Student: The target is a DUF29 domain-containing protein from Endozoicomonas. Its site spans helices and a loop, with aromatic side chains flanked by charged ones.

Target sequence: MKDLYETDYYRWVEQQKEYLTNRQFDQLDVDNLIGEIDDMGSELDTLESRLTTLLLHLLKYDYQVRILNPILPEPYNCRDWMATIDRTRIAIRKLLKKRPHLKSMLNISMNEAYPDGKLLAIKEMNRYVMKHQQLDEHSFPEICPWTFDQVMEEDWLPSSY

Starting 82-residue minibinder: MMMLYLMQQVNKAEDDGEFDIDDIVKKFRKFFGLDGKSDDEVYDALLDFLDDAYDDLEELGSDDAATAKEARQMVKDAYKAR

Backbone model:
């Protein structure tokens, strides 16, 4: 008898769901179910980490171009941050292609990632600015100003005025 | 602001090999008010600045830490070549 988990994953998922719905607990593929649950937790953490990195760099870019560059004699071109944004977008797209079920978690993951991304953006930018220019929680919006679709749009950057 | 300038100088060096250590020392001296210091003293202060920047950024887990470390090495190599 072929192992359905290995041969037809989506049919295996429906089968396990049916067993749970009908309380046929002795039929559950417990070992593979445990593995799937472990993978889901790890993949969600990875998605949130990638979104934190993405939002952090978008916030740094926006602040640099909009607030700091106009008052600098030599504006910073943000090349390294833009490179990280591009690589991070690629990594998120690959994760969602491999694990499509994470697409139902995008809003939650954005909401979890934004506070951490904002905090890190404040701390990193404060390494770069003068004491009278110090950022705080009011330097960036309390709620993420962008949607998942916006932050993932190829070549999009927030300070396009 | 000094750190963002240094990060941009690293990028210029990667693009065309230009890393003007004399201009960097001059701007660092002006930015930190070190007019009364020798070039060697300004250079030592610049390395300390980059060490501090690296330590802070590394503690945050920032990918900018790698650029700070690269900038420090380039400053060191360029100053030795004077």
């Amino acid at each position: 008898m072929k192992d359905l988990y290995e041969t037809d994953y989506y049919r295996w998922v429906e089968q396990q769901k049916e067993y749970l719905t009908n309380r046929q607990f002795d039929q559950l593929d417990v070992d593979n179910l445990i593995g799937e649950i472990d993978d889901m937790g790890s993949e969600l953490d990875t998605l949130e980490s990638r979104l934190t990195t993405l939002l952090l760099h978008l916030l740094k870019y926006d602040y640099q171009v909009r607030i700091l560059n106009p008052i600098l004699p030599e504006p910073y071109n943000c090349r390294d941050w833009m490179a990280t944004i591009d690589r991070t977008r690629i990594a998120i797209r690959k994760l969602l292609k491999k694990r499509p079920h994470l697409k139902s978690m995008l809003n939650i993951s954005m909401n979890e990632a934004y506070p951490d991304g904002k905090l890190l953006a404040i701390k990193e930018m404060n390494r770069y600015v003068m004491k009278h220019q110090q950022l705080d929680e009011h330097s960036f919006p309390e709620i993420c100003p962008w949607t998942f679709d916006q932050v993932m749009e190829e070549d999009w950057l927030p300070s396009s005025y | 602001m000094m750190m963002l300038y240094l990060m941009q100088q690293v990028n210029k060096a990667e693009d065309d090999g230009e890393f003007d250590i004399d201009d960097i020392v001059k701007k660092f001296r002006k930015f930190f008010g070190l007019d009364g210091k020798s070039d060697d003293e300004v250079y030592d202060a610049l390395l300390d600045f980059l060490d501090d920047a690296y330590d802070d950024l590394e503690e945050l887990g920032s990918d900018d830490a790698a650029t700070a470390k690269e900038a420090r090495q380039m400053v060191k190599d360029a100053y030795k070549a004077r």

Tutor: All the structures and effects we discuss are computed predictions, and real binding may differ.

Student: Does the K12N, L60V variant hold onto the target as well as the start?

Tutor: Yes, about as well, the predictions say. Binder Asn12 replaces a salt bridge to target Glu74 with a hydrogen bond, and the shorter Val60 gives up packing against target Lys123 and Glu124. The start remains the current lead.

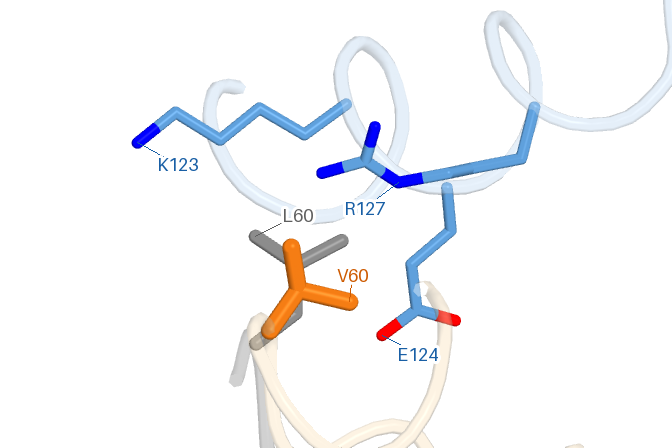
L60V near target Lys123, Glu124 and Arg127, with the old side chain gray, the new orange and target residues blue. Dashes in these pictures mark polar contacts in a single prediction; the text follows the consensus of the predictions, so the two can differ.

Student: Is L4Y predicted to gain or lose affinity?

Tutor: Likely to lose a great deal. Leu4, in the binder's first helix, nestles against target Tyr76 and Tyr128. The variant has no reliable placement, perhaps because tyrosine is too bulky here.

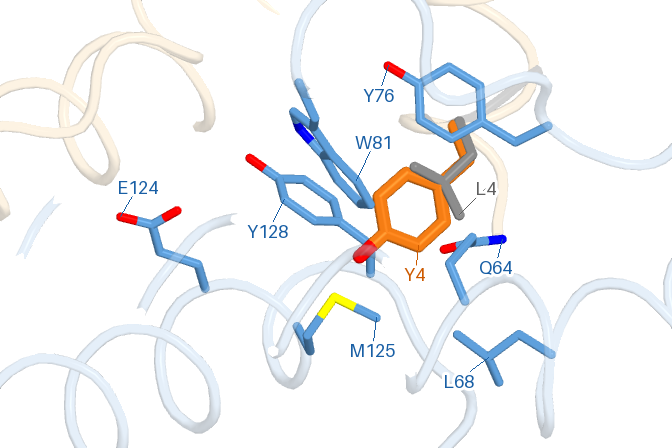
L4Y among target Gln64, Tyr76, Trp81 and Tyr128.

Student: With D64L, is modelled binding tightened or loosened?

Tutor: Greatly loosened, by the look of the prediction, and the docking becomes uncertain. Asp64, in the binder's fourth helix, forms a salt bridge with target Lys60 and hydrogen bonds with Trp81 and Tyr128. Leucine's side chain can do neither.

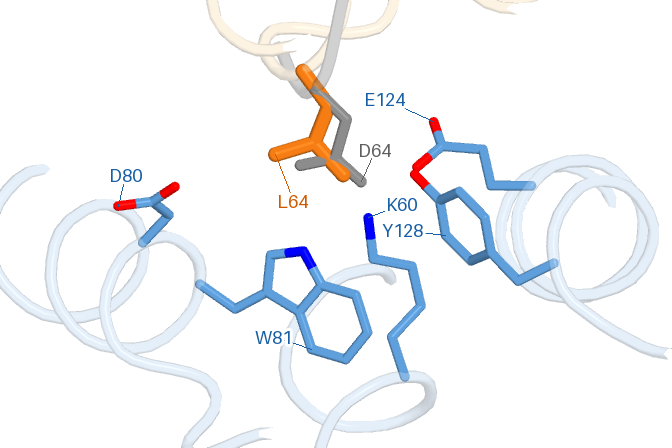
D64L, overlaid on the earlier pose, near target Lys60, Trp81 and Tyr128.

Student: Do M1W, Q8Y and D52W together compromise recognition?

Tutor: Yes, severely in the model, which finds no convincing pose. Binder Met1 lay against target Leu72, Gln8 hydrogen-bonded to the loop at Pro75 and Asn77, and Asp52 grazed Arg127. The large rings may crowd the interface, but none can be blamed individually.

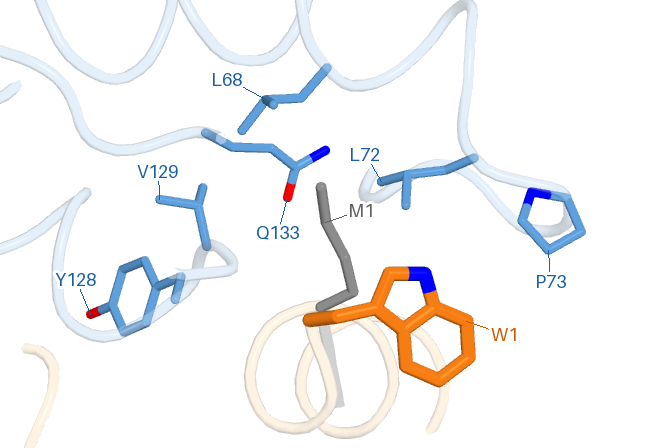
M1W near target Leu68, Leu72, Tyr128 and Val129.

Student: Relative to the current lead, would A53L be expected to raise or lower binding?

Tutor: Raise it, most likely. In the binder's third helix, alanine just brushes target Arg127, whereas leucine also reaches Tyr128. The contact is light, but the extra nonpolar surface probably helps. This becomes the current lead.

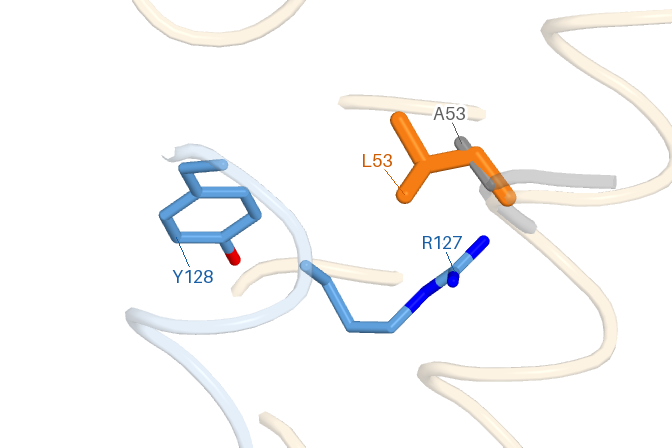
A53L beside target Arg127 and Tyr128.

Student: Is F49Y worth pursuing?

Tutor: Yes, it is predicted to bind better, so it is kept. Binder Phe49, a helical turn from Leu53, had no lasting target contact. Tyrosine skims target Arg127, and its hydroxyl may suit this polar edge.

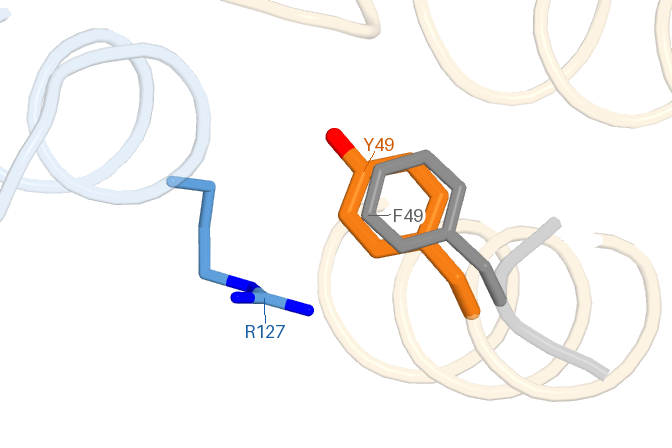
F49Y near target Arg127.

Student: Does the M2F, K26E, L46I variant hold on as well as before?

Tutor: Yes, and even better in the model. None of the new side chains steadily touches the target, so the benefit may be indirect. Elsewhere, binder Met1 gains packing with target Ile71, and Asn11 a hydrogen bond to Asn77. All three edits carry forward.

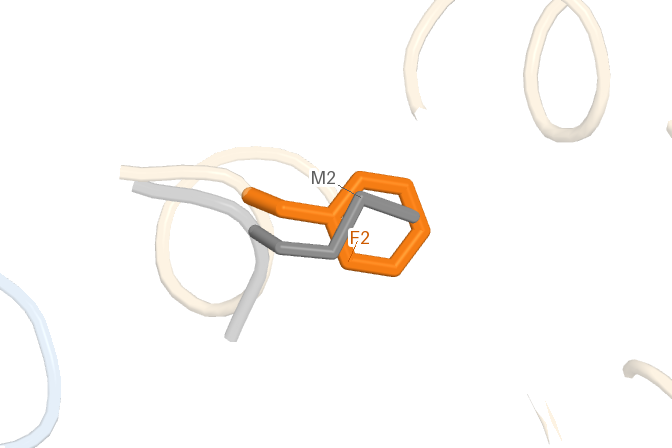
M2F, with no target residue close enough to draw.

Student: Is N11H with S62D expected to gain or lose affinity?

Tutor: It is likely to lose heavily, and has no dependable pose. Binder Asn11 engaged target Asn77 and Arg79, while loop residue Ser62 hydrogen-bonded to target Glu124. Histidine may fit poorly, or aspartate may repel that glutamate.

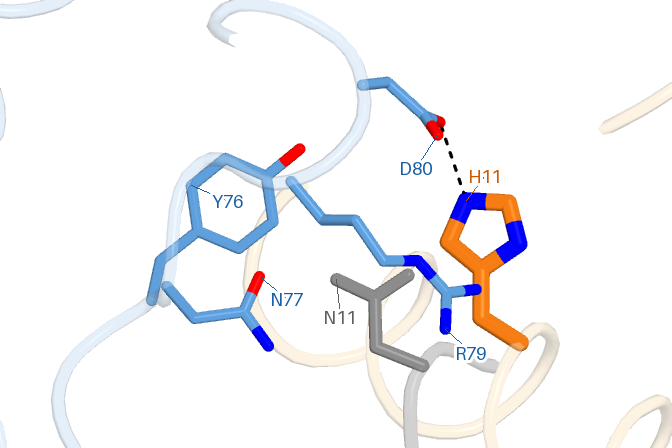
N11H near target Tyr76, Asn77, Arg79 and Asp80.

Student: Does E14K tighten or loosen predicted binding?

Tutor: Seemingly neither, as modelled. The binder's first helix loses Glu14's salt bridge to target Arg79, which therefore looks dispensable, perhaps because binder Asp15 also pairs with that arginine. The current lead stays.

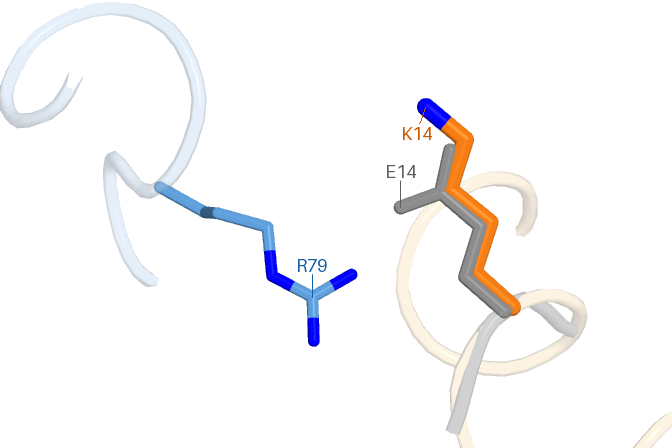
E14K beside target Arg79.

Student: Does N11Q compromise recognition?

Tutor: Yes, predicted recognition suffers badly. Yet binder Gln11 still hydrogen-bonds to target Asn77 and rests against Arg79, so the contacts don't explain the drop. The longer side chain may simply fit less comfortably.

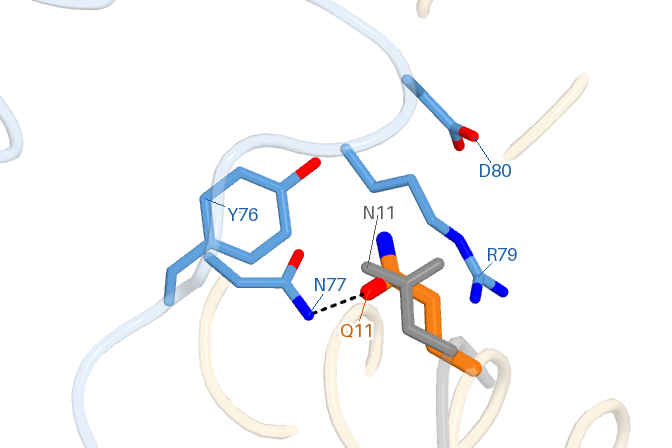
N11Q near target Asn77 and Arg79.

Student: Would E14D with L53F be predicted to raise or lower binding?

Tutor: Lower it, most likely. Binder Asp14 loses the salt bridge to target Arg79. Phe53 lies against target Arg127 and Tyr128, as Leu53 now does, but binder Asp63 loses its hydrogen bond to target His57. Since E14K was tolerated, I suspect the ring, though the edits aren't separated.

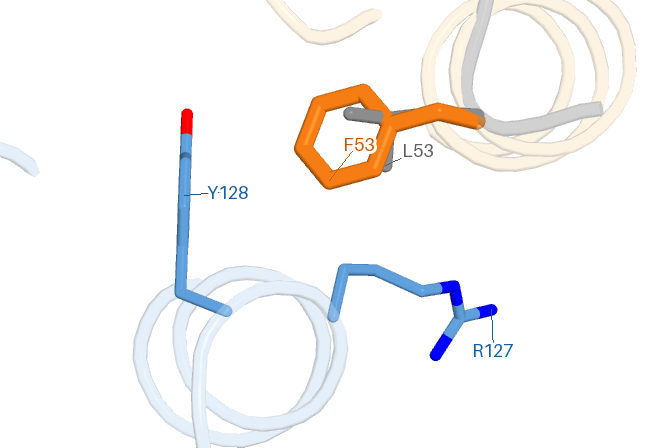
L53F beside target Arg127 and Tyr128.

Student: Is D35E worth pursuing?

Tutor: Not for binding, which is predicted to stay about the same. This binder loop position keeps its charge and makes no regular target contact either way.

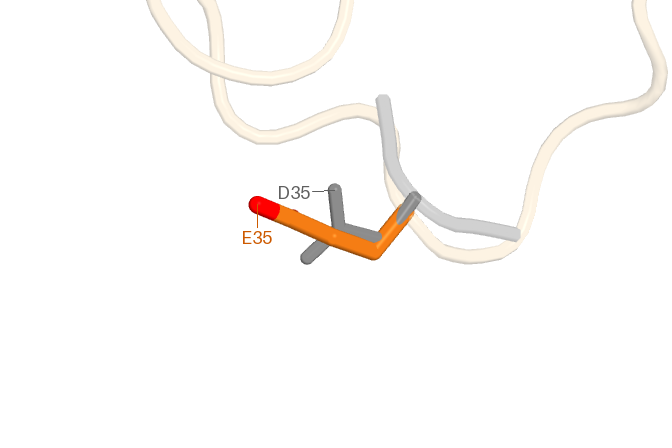
D35E, with no target residue within drawing range.

Student: Does the L53G variant hold on as well as the current lead?

Tutor: No, it is expected to hold far less well. The binder loses leucine's packing against target Arg127 and Tyr128, and contacts shift along its first helix. Glycine may also destabilize the third helix.

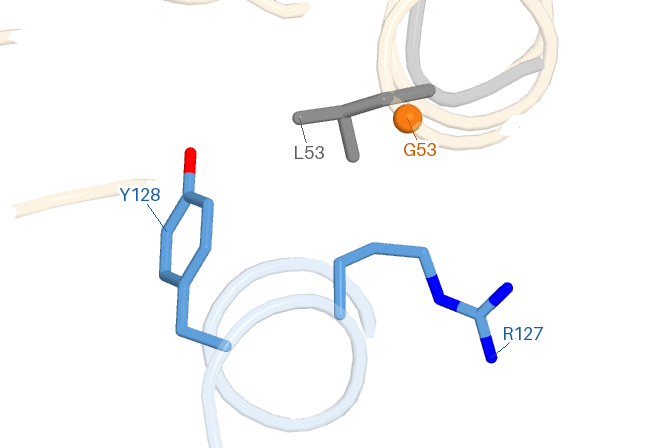
L53G near target Arg127 and Tyr128.

Student: Is K12R with S62R predicted to gain or lose affinity?

Tutor: Likely to lose a lot, with no trustworthy placement. Arginine could in principle preserve binder Lys12's salt bridge to target Glu74. Replacing the binder's small Ser62 beside target Glu124 seems more disruptive, but that is inference.

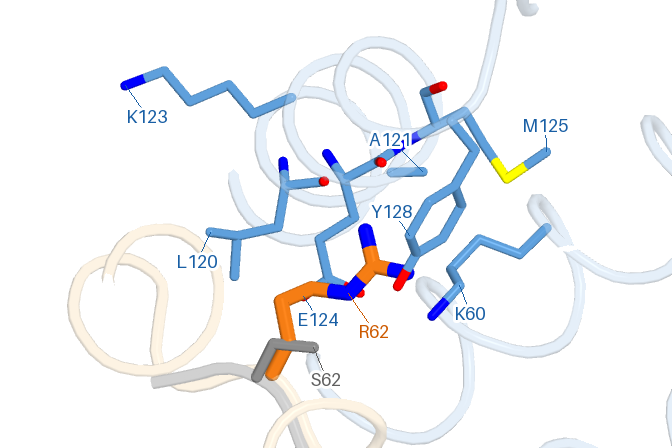
S62R, overlaid on the earlier pose, near target Lys60, Leu120 and Glu124.

Student: With D16N and K27V, is modelled binding tightened or loosened?

Tutor: Tightened, going by the prediction. Neither binder position has a steady target contact, before or after. However, binder Met1 now packs against target Leu68 and Val129, and Leu4 against Leu72, suggesting an indirect improvement in fit. This is the new current lead.

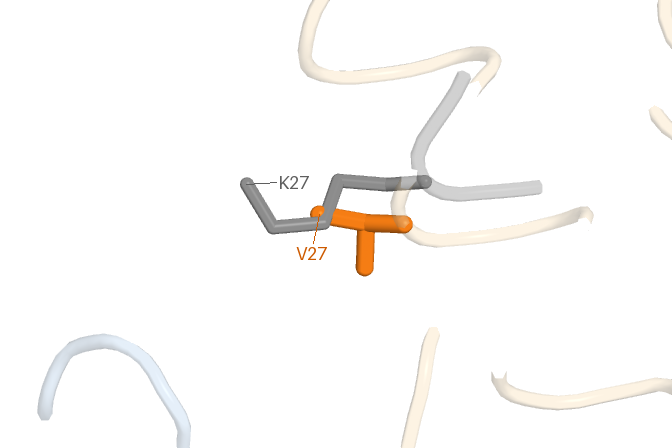
K27V, with no target residue near enough to show.

Student: On this background, does L4Y compromise recognition?

Tutor: Yes, predicted recognition is again much poorer. Binder Tyr4 keeps leucine's contacts with target Gln64, Leu72, Trp81 and Tyr128 and adds Leu68 and Tyr76. But binder Asp64 loses its packing against Trp81 and Tyr128, so the ring may gain contacts at another anchor's expense.

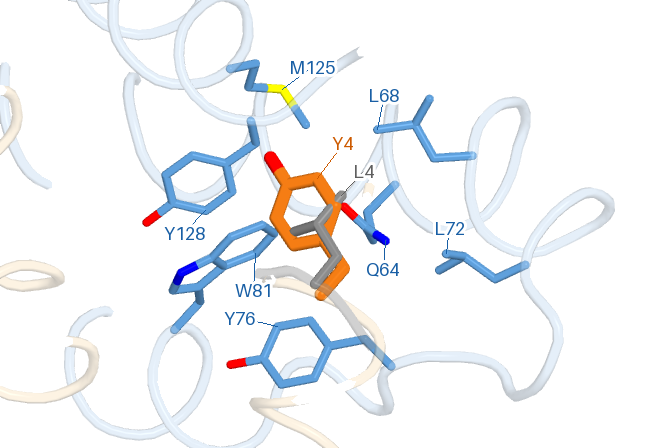
L4Y among target Leu68, Leu72, Tyr76, Trp81 and Tyr128.

Student: Would V25I be expected to raise or lower binding?

Tutor: Neither; it would likely leave predicted binding unchanged. This conservative swap in the binder's second helix makes no steady target contact, and is not kept.

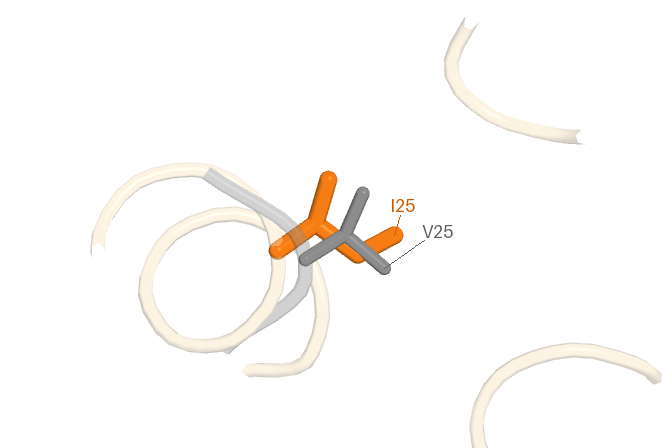
V25I, with no target residue close enough to appear.

Student: Is the Q9L, V27I, L53Q variant worth pursuing?

Tutor: No, it is predicted to bind much worse. Binder Leu9 loses glutamine's hydrogen bond to target Glu74, while position 27 stays out of contact. Gln53 trades nonpolar packing for a hydrogen bond to target Arg127's backbone. Either lost interaction could matter.

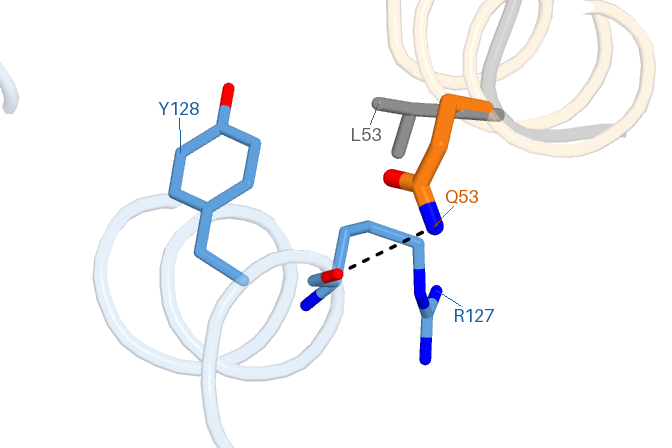
L53Q beside target Arg127 and Tyr128.

Student: Which design is best overall?

Tutor: The one combining M2F, D16N, K26E, K27V, L46I, F49Y and A53L. Its modelled interface is confident, and its predicted binding is far better than the start's.

Final sequence: MFMLYLMQQVNKAEDNGEFDIDDIVEVFRKFFGLDGKSDDEVYDAILDYLDDLYDDLEELGSDDAATAKEARQMVKDAYKAR

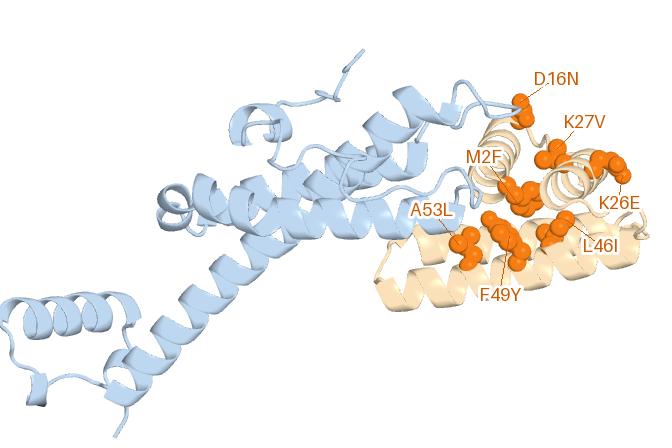
The final complex, with the target pale blue, the binder pale orange and side chains changed from the start as orange spheres.

Student: So what does this target want from a binder?

Tutor: The predictions favor moderately sized nonpolar side chains around target Tyr128: binder Met1, Leu4 and Leu53. Tyr49 helps at the edge, near target Arg127.

They also favor closely fitted polar partners. Binder Asn11 meets target Asn77 and Arg79, and Asp64 meets target Lys60, Trp81 and Tyr128. Binder Gln8 against the target loop and the small Ser62 beside target Glu124 look worth keeping, although each changed only alongside other edits. The salt bridges from binder Lys12 and Glu14 seem more negotiable, and edits away from the interface can help.

On the binder, they argue against tyrosine at position 4, glutamine at 11, glycine at 53 and leucine at 64. Less certainly, avoid aromatic or polar replacements at 53, and charged ones at 62.